# Antibody replacements at the RCK domain of YugO

The target was the N-terminal RCK domain of YugO, a putative potassium channel protein from Bacillus subtilis. The site was a largely hydrophobic surface where helix meets sheet, bordered by loops bearing acidic and polar residues.

Target: RDHIILIGWNEKTNRLLKDLQLAAPSKTVVLIDESLTEGPLIENVHFIRGHAADDGTLKRANITEAESVMITADQYKSETDADMLSVLTLLSVKGLNPLAYCIVEILTDRFVTNAERAGANQIIG

Starting Fv: VH: EVQLVQSGAEVKKPGSSVKVSCKASGGSSIKYAFSWVRQAPGQGLEWMGGILPLLGIPNYAQKFQGRVTITADESTSTAYMELSSLRSEDTAVYYCARDARLLPPGNFDSWGQGTLVTVSS VL: NFMLTQPHSVSESPGKTVTISCTRSSGDIRNYYVYWYQQRPGSAPTTVIYRNNKRPSGVPDRFSGSIDSSSNSASLTISGLKTEDEADYYCQSLEDSSGNLVFGGGTKLTVL

Structure prediction before any mutation:
Amino acid sequence: RDHIILIGWNEKTNRLLKDLQLAAPSKTVVLIDESLTEGPLIENVHFIRGHAADDGTLKRANITEAESVMITADQYKSETDADMLSVLTLLSVKGLNPLAYCIVEILTDRFVTNAERAGANQIIG
Amino acid sequence: EVQLVQSGAEVKKPGSSVKVSCKASGGSSIKYAFSWVRQAPGQGLEWMGGILPLLGIPNYAQKFQGRVTITADESTSTAYMELSSLRSEDTAVYYCARDARLLPPGNFDSWGQGTLVTVSS
Amino acid sequence: NFMLTQPHSVSESPGKTVTISCTRSSGDIRNYYVYWYQQRPGSAPTTVIYRNNKRPSGVPDRFSGSIDSSSNSASLTISGLKTEDEADYYCQSLEDSSGNLVFGGGTKLTVL
Repeated sequence: RDHIILIGWNEKTNRLLKDLQLAAPSKTVVLIDESLTEGPLIENVHFIRGHAADDGTLKRANITEAESVMITADQYKSETDADMLSVLTLLSVKGLNPLAYCIVEILTDRFVTNAERAGANQIIG
Repeated sequence: EVQLVQSGAEVKKPGSSVKVSCKASGGSSIKYAFSWVRQAPGQGLEWMGGILPLLGIPNYAQKFQGRVTITADESTSTAYMELSSLRSEDTAVYYCARDARLLPPGNFDSWGQGTLVTVSS
Repeated sequence: NFMLTQPHSVSESPGKTVTISCTRSSGDIRNYYVYWYQQRPGSAPTTVIYRNNKRPSGVPDRFSGSIDSSSNSASLTISGLKTEDEADYYCQSLEDSSGNLVFGGGTKLTVL
């Protein structure tokens, strides 16, 4: 289906959604967030409440047909715990779809190598 | 359909720099990934690097790291590639190409007409 | 760091079928999309296959792509060859950890 999966609702993903609405308004986006109760009311943006490292959550997001995945750091965790969760999520995504292009936010130098080895296609800080 | 129009041919001396422009028109705004690919006379295609304008992140082939700078100006829908410390083996046609996907590089669905850069003493 | 190896040239008669191979030197080809480009003399390349086996709008269905995991290779198959198919063909794929894009060496197709 060639959709984009955004993991985490925050200022970065909100800004990216606005840019996508301007650049490619027909592009399907799936937003995954564990704490948000309802997603933004935006055409072609679908919201899934769940833990992104869970296979069930990723399957509901149709991970096997996803074009790309952007994993943002959990803003409610310490930098270390956020990075550990991001690497775990990346492992789950790549396990279900090794062809998905994965952009991962990593906050500490300690976990950059782990994200690379887990299959990140691009790491942002 | 997006059209990519590149700047004109250039003749350069070894050791100098060249900056090639690539202006996108048509379709949506310039938010897509752009890559630069070169082709020496009689040779195959060689990826130099690209930029993700939505994220502002350039990515360079290791061979060109330190010599190439790729930028984009969203307000003018123009991408730029600057190659420094030119050598005779840098003589090539330089293409800009747009990735059909918004985030991941790899599917170049639009190509510029090419810019010949000749490096001679 | 990897290479994509293509035959230097292939030839076949109009109406026949040709297959151009693209062998990946390292990494499992199933984990990296393969793209195919056609380049006619004096022109910029154009996409004929993306994401292993998909055709862009306007590309005839006689162009097809496939993956052979046992040989770690991709193939571009052109059936019902026409003289306008005479061109150079390049495969391209992604290097995982570096973000590099790599082109194959190119294959010159001659339609006799």

All structures and binding effects here were computed, and however reasonable they look, none was measured. H: and L: mark the antibody's heavy and light chains, and unprefixed residues belong to the target. Numbering is sequential along each chain. The parent means the best design at that point.

Initially, CDR-H3 laid H:L102 against L20, H:L103 against I4 and I103, and two prolines against Y101. Nearby, H:R101 formed a salt bridge with E67, and L:R51 with D2.

## H:R101→K

Lysine at this CDR-H3 position was predicted to leave stability about unchanged. It traded arginine's salt bridge and backbone hydrogen bond with E67 for a salt bridge with D2, close to the positive K27. Gains and losses may have cancelled.

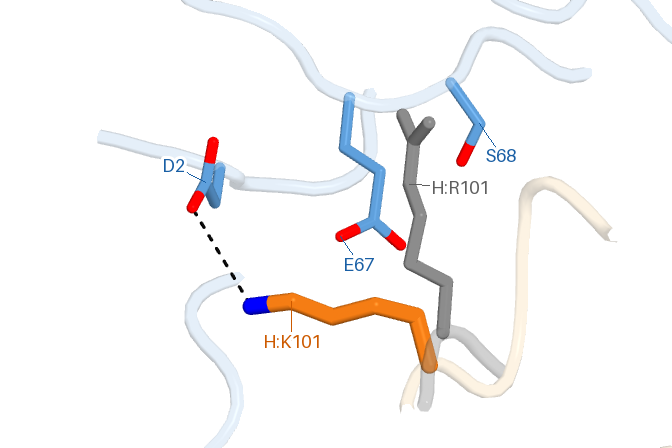
H:R101→K near D2, E67 and S68, with the old side chain gray, the new one orange and target residues blue. In every panel, a dashed line is a polar contact in that particular model; the text goes by what most predictions agree on, which may be fewer bonds.

## H:R101→T/L:Y32→N

Threonine in CDR-H3 with asparagine in CDR-L1 was predicted to destabilize the complex. The pair removed the arginine bound to E67 and a tyrosine that grazed L99. No reliable pose emerged to show which loss mattered.

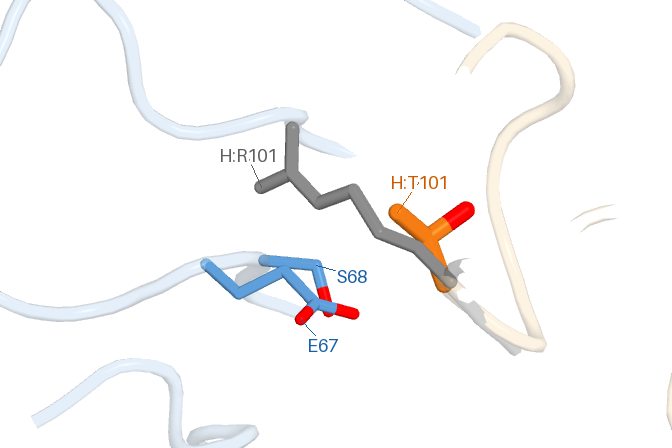
H:R101→T beside E67 and S68.

## H:L52→H/L:L94→R

Replacing these leucines with histidine and arginine was predicted to destabilize the complex severely. H:L52 had rested on Q122 and L:L94 on Y101. Polar groups may have been costly to accommodate there, but the mutant could not be placed with confidence.

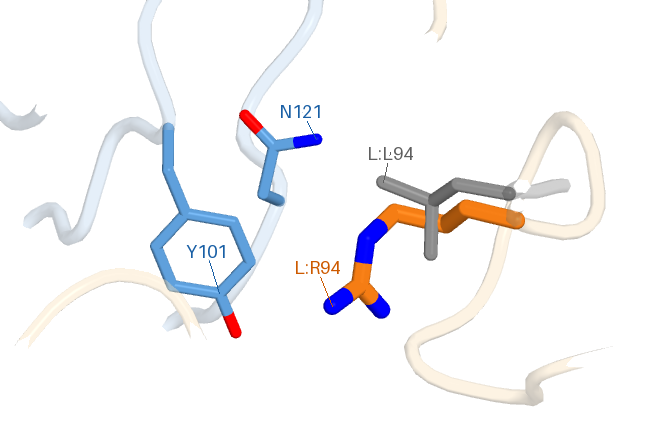
L:L94→R near Y101 and N121.

## H:S28→W/H:P104→L

These two larger side chains made little difference to predicted stability. Neither residue at H:28, in CDR-H1, held a steady contact. Leucine kept the proline's contact with Y101 but lost E67 and S68. The pose shifted, giving H:Y32 hydrogen bonds to the D19 and L20 backbone while H:L103 left S68 and I103.

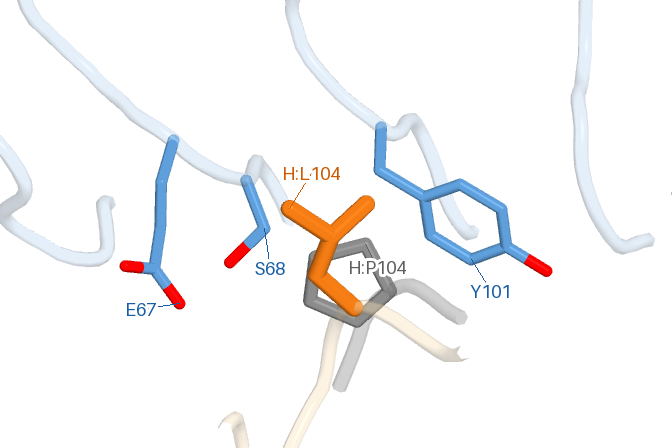
H:P104→L with E67, S68 and Y101.

## H:R101→N/H:P104→A

Asparagine and alanine together in CDR-H3 were predicted to stabilize the complex greatly, and this mutant became the parent. Asparagine lay against E67 without a salt bridge, alanine kept only Y101, and H:L103 exchanged S68 for L16. Removing the rigid proline may have let the loop settle onto the hydrophobic surface, although neither replacement was tested alone.

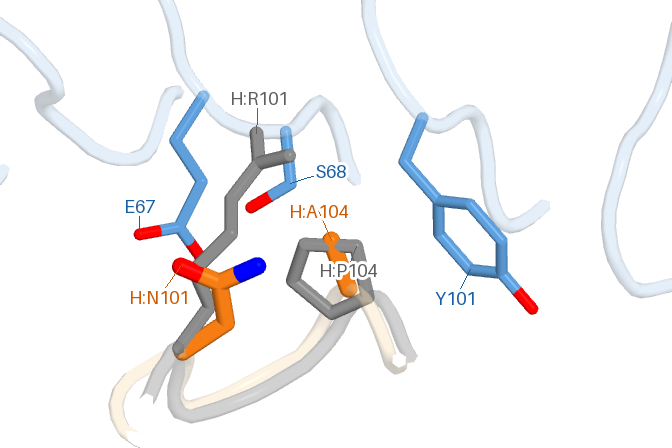
H:R101→N/H:P104→A with E67, S68 and Y101.

## H:S28→I

Isoleucine here was predicted to be roughly neutral. Like serine, it found no lasting partner. Elsewhere, gains such as a salt bridge from L:K54 to D2 came with losses, including H:L54's packing against L16 and L20.

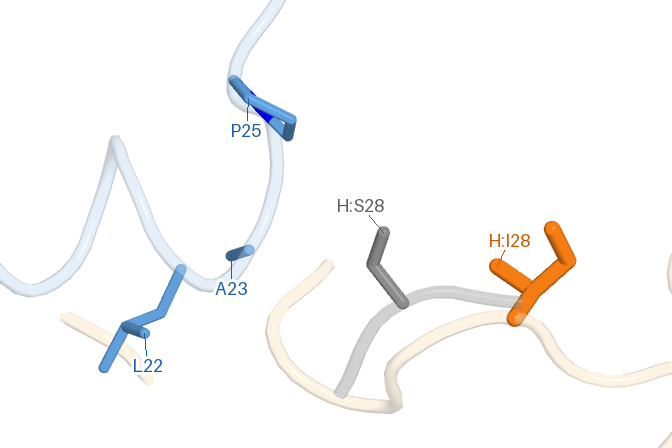
H:S28→I near L22, A23 and P25.

## H:N101→T/L:S97→G

Threonine in CDR-H3 plus glycine in CDR-L3 was predicted to stabilize the complex, and both were carried forward. Threonine still leaned on E67, while glycine brushed E116 and A120 where serine had made no steady contact. The benefit may have been indirect, since in CDR-H2, H:L55 reached M70, H:I57 reached I124, and H:N59 hydrogen-bonded to Q122.

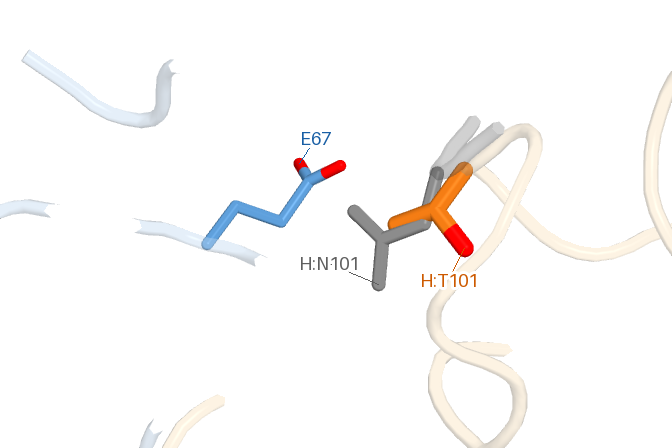
H:N101→T beside E67.

## H:L52→M/H:L102→P

With methionine in CDR-H2 and proline in CDR-H3, predicted stability hardly moved. Methionine reached Y101, whereas the parent's H:L52 had no steady contact. Proline preserved the packing against L20, suggesting that a smaller nonpolar residue could serve there.

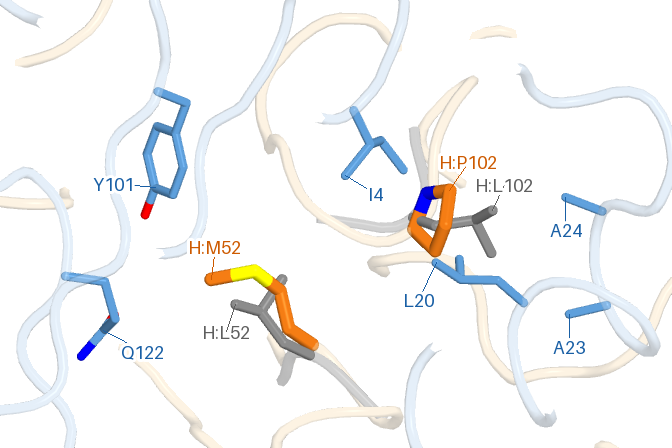
H:L52→M/H:L102→P amid target residues including L20, Y101 and Q122.

## L:R51→A

Trimming this CDR-L2 arginine to alanine was predicted neither to stabilize nor to destabilize the complex appreciably. Salt bridges to both D2 and E67 disappeared. Such pairs often barely repay the cost of shedding water, which could explain why they were dispensable.

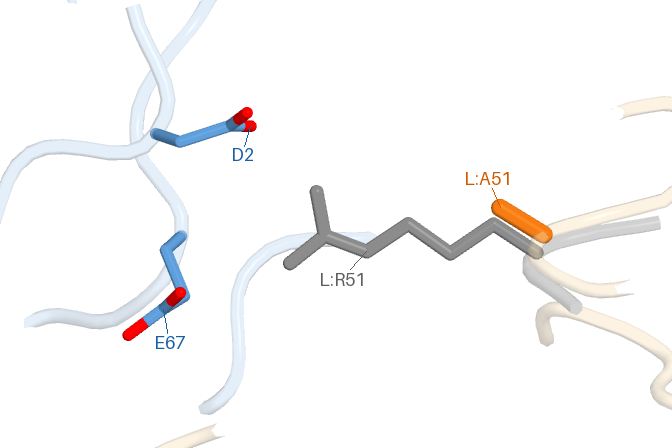
L:R51→A with D2 and E67.

## L:L94→E

Glutamate at this CDR-L3 position was predicted to stabilize the complex and was kept in the parent. Leucine had touched Y101, whereas glutamate lay against N121 and hydrogen-bonded to it. A carboxylate is a good acceptor for an amide, which plausibly outweighed losing the bond between H:N59 and Q122.

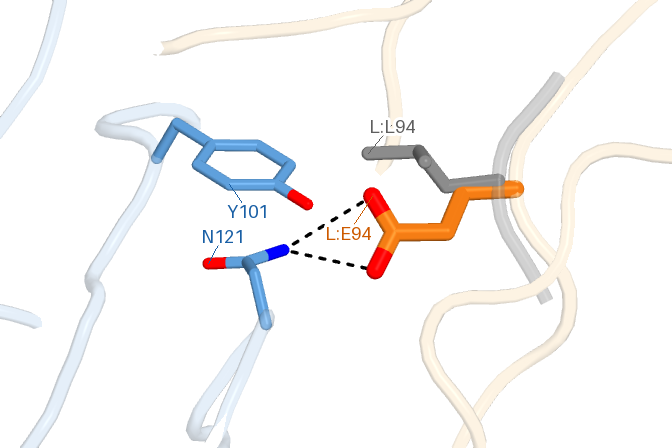
L:L94→E with Y101 and N121.

## H:Y32→W/L:G99→H

Tryptophan in CDR-H1 with histidine in CDR-L3 was predicted to destabilize the complex sharply. Tryptophan lost tyrosine's faint contact with A24. Histidine bonded to the A120 backbone and pressed on N121, which glycine had only grazed, while L:E94 lost its packing there. Competition for N121 may have hurt, as may H:K31 approaching the positive R15.

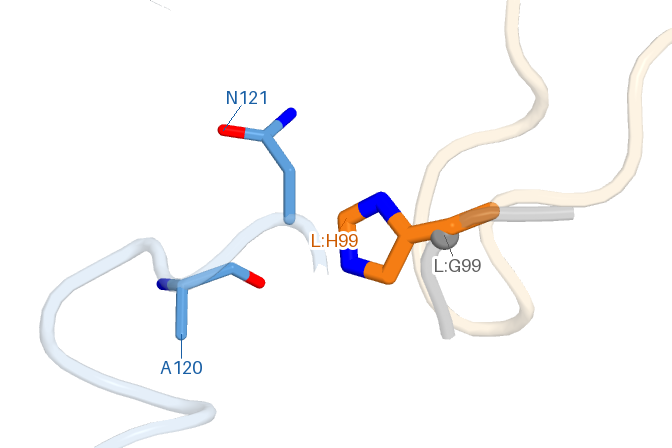
L:G99→H beside A120 and N121.

## H:L54→R/L:N31→L

This arginine and leucine pair was predicted to destabilize the complex markedly, and it gave no trustworthy pose. H:L54 had covered L16, D19 and L20, and L:N31 had touched P98. Forcing a charge against the two helix leucines was a likely cost, though the light-chain replacement could have contributed.

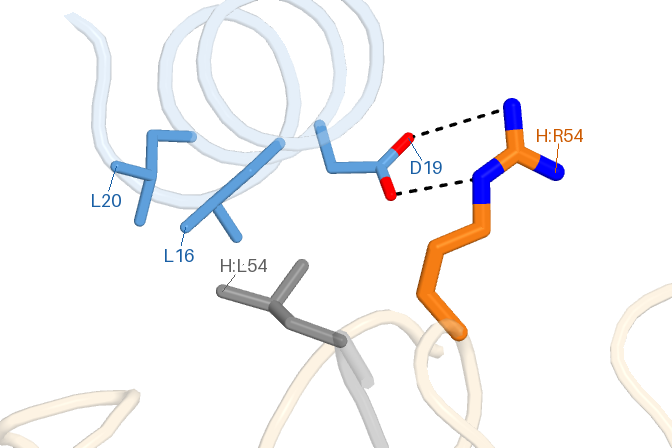
H:L54→R with L16, D19 and L20.

## H:L103→Y/H:A104→E

Adjacent tyrosine and glutamate in CDR-H3 brought a large predicted destabilization. H:L103 had fitted against I4 and I103, and H:A104 against Y101. With no dependable model of the mutant, crowding by the ring and repulsion from E67 remained only possibilities.

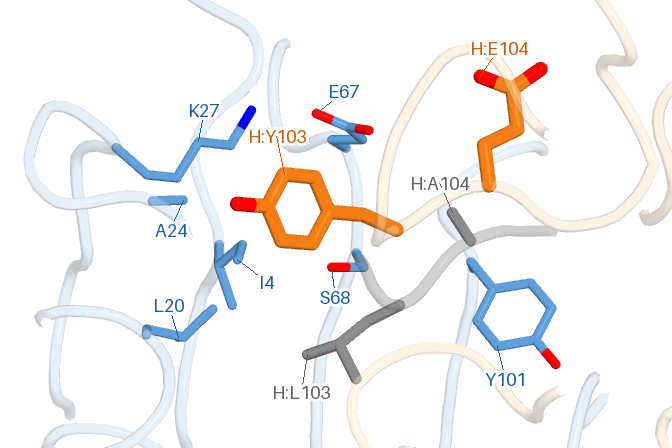
H:L103→Y/H:A104→E amid target residues including I4, L20, E67 and Y101.

## L:Y32→N

On its own, this asparagine was predicted to destabilize the complex. Both side chains only skimmed L99 and N121, yet packing was lost between H:L55 and M70, H:L102 and L20, and L:E94 and N121. The tyrosine may therefore have supported the arrangement of the binding loops.

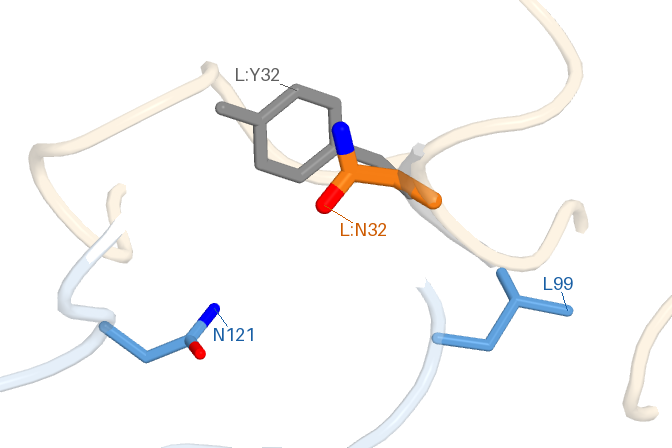
L:Y32→N near L99 and N121.

## H:A104→M/L:R30→I

Combining methionine with isoleucine was predicted to destabilize the complex. Methionine added E67 to alanine's Y101 contact, while isoleucine in CDR-L1 grazed L99 as arginine had. H:L54 lost L20 and H:L55 lost M70, perhaps because the longer residue at H:104 altered how the antibody sat.

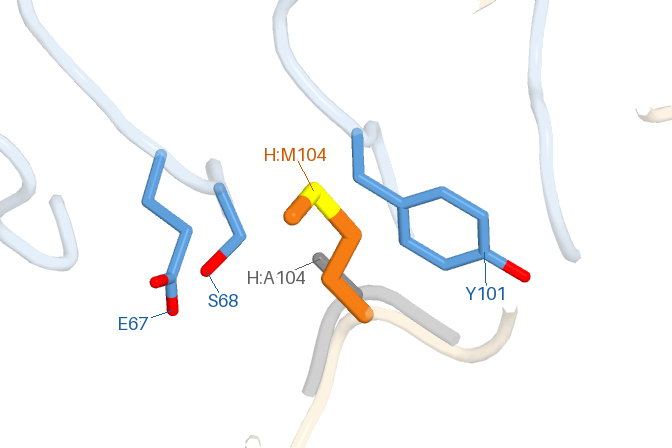
H:A104→M with E67, S68 and Y101.

## L:R30→G

Glycine left predicted stability essentially where it was. The marginal contact with L99 persisted, and H:L52 picked up I103. That the arginine was expendable hinted that methionine had caused the previous mutant's setback.

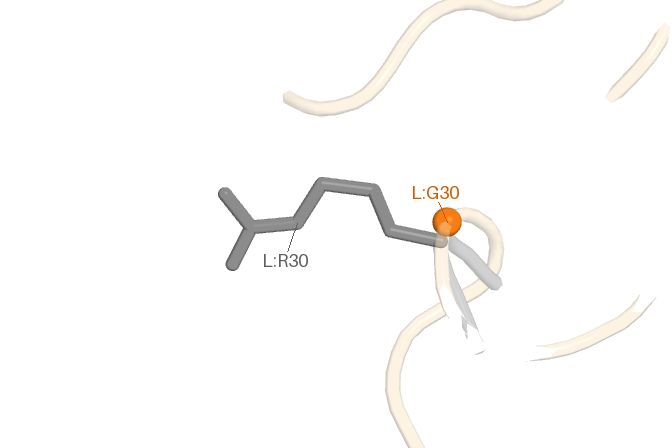
L:R30→G, with no target residue near enough to draw.

## H:T101→K/H:A104→P

Introducing lysine and restoring proline was predicted to destabilize the complex strongly. Lysine added salt bridges to D2 and E67 but approached K27, and L:R51 lost E67. Proline touched E67 as well as Y101, and H:L54 left L20. Since lysine had earlier matched arginine, proline was the likelier cause.

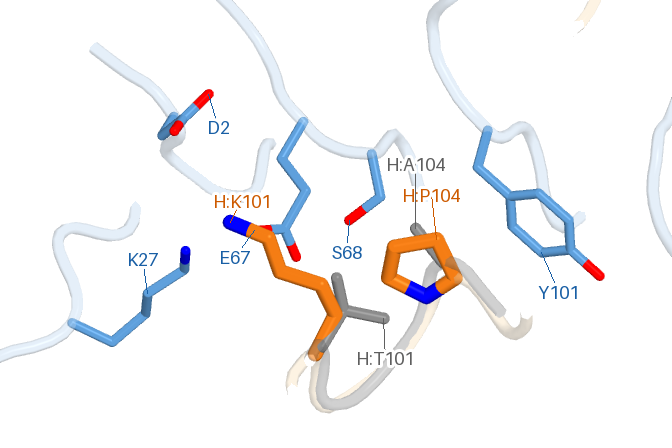
H:T101→K/H:A104→P with D2, K27, E67, S68 and Y101.

## H:T101→L/H:L102→E

Leucine followed by glutamate had little predicted effect on the complex. The positions roughly swapped surroundings: H:101 moved from E67 to A23 and A24, and H:102 from L20 to the like-charged E67. A new backbone hydrogen bond from H:L103 to E67 may have offset the repulsion.

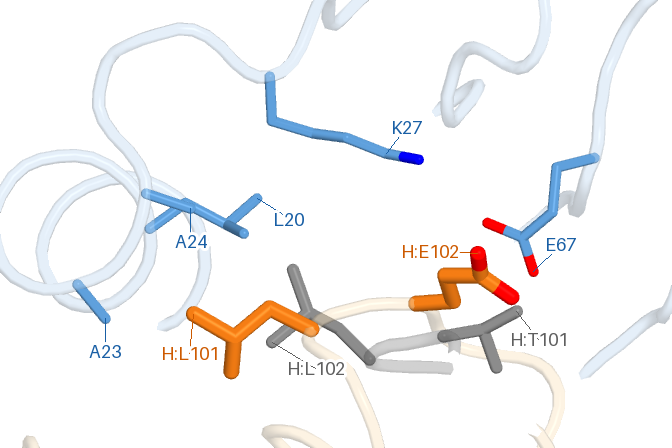
H:T101→L/H:L102→E with L20, A23, A24, K27 and E67.

## H:T101→R/L:E94→L

Restoring the original arginine and leucine was predicted to leave the complex about as stable as before, so the parent stayed. Arginine packed against E67 as threonine had, and leucine returned from N121 to Y101. A new backbone hydrogen bond between L:G99 and N121 may have compensated for the glutamate's lost bond.

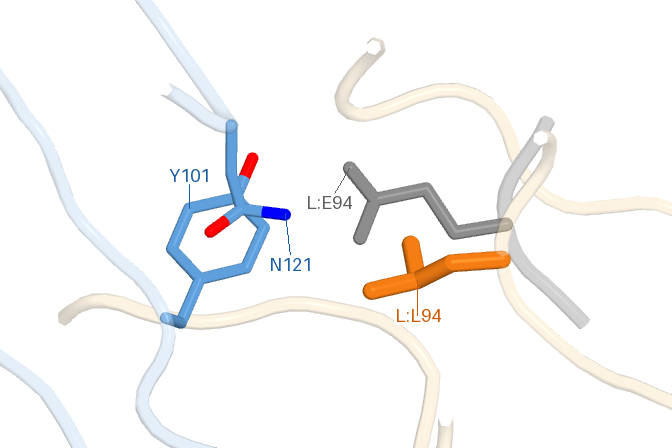
L:E94→L with Y101 and N121.

## The final design and what the predictions favored

The best design carried H:R101→T/H:P104→A/L:L94→E/L:S97→G. Its interface was confidently modelled, and its complex was predicted to be far more stable than the starting one.

Final Fv: VH: EVQLVQSGAEVKKPGSSVKVSCKASGGSSIKYAFSWVRQAPGQGLEWMGGILPLLGIPNYAQKFQGRVTITADESTSTAYMELSSLRSEDTAVYYCARDATLLAPGNFDSWGQGTLVTVSS VL: NFMLTQPHSVSESPGKTVTISCTRSSGDIRNYYVYWYQQRPGSAPTTVIYRNNKRPSGVPDRFSGSIDSSSNSASLTISGLKTEDEADYYCQSEEDGSGNLVFGGGTKLTVL

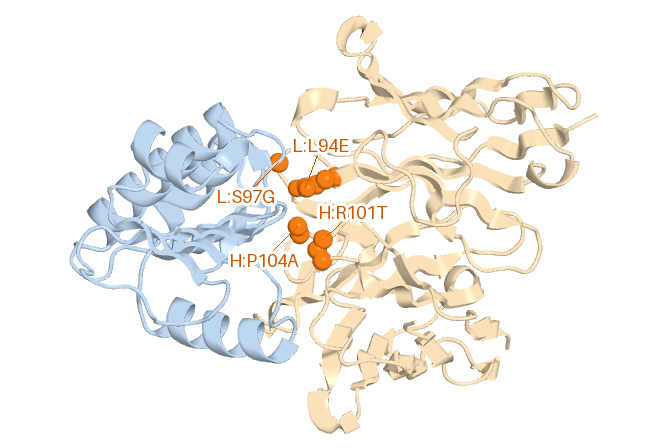
The final complex, with the target pale blue, the binder pale orange and side chains that differ from the start as orange spheres.

The predictions favored an aliphatic center: H:L54 and H:L102 on the helix around L20, H:L55 on L16, M70 and I103, H:I57 on I124, and H:L103 on I4 and I103. Against Y101, they favored a small alanine at H:104 beside H:P105. In the light chain, they favored keeping L:Y32 and offering N121 a hydrogen bond, with L:E94 as one way to do so.

Salt bridges to D2 and E67 brought little predicted benefit, and H:101 accepted varied side chains. The choices to avoid were charge at H:54, an aromatic ring at H:103, and proline, methionine or glutamate at H:104, along with the pairs H:L52→H/L:L94→R and H:Y32→W/L:G99→H. All these warnings came from double mutants, so blame on any single residue remained an inference.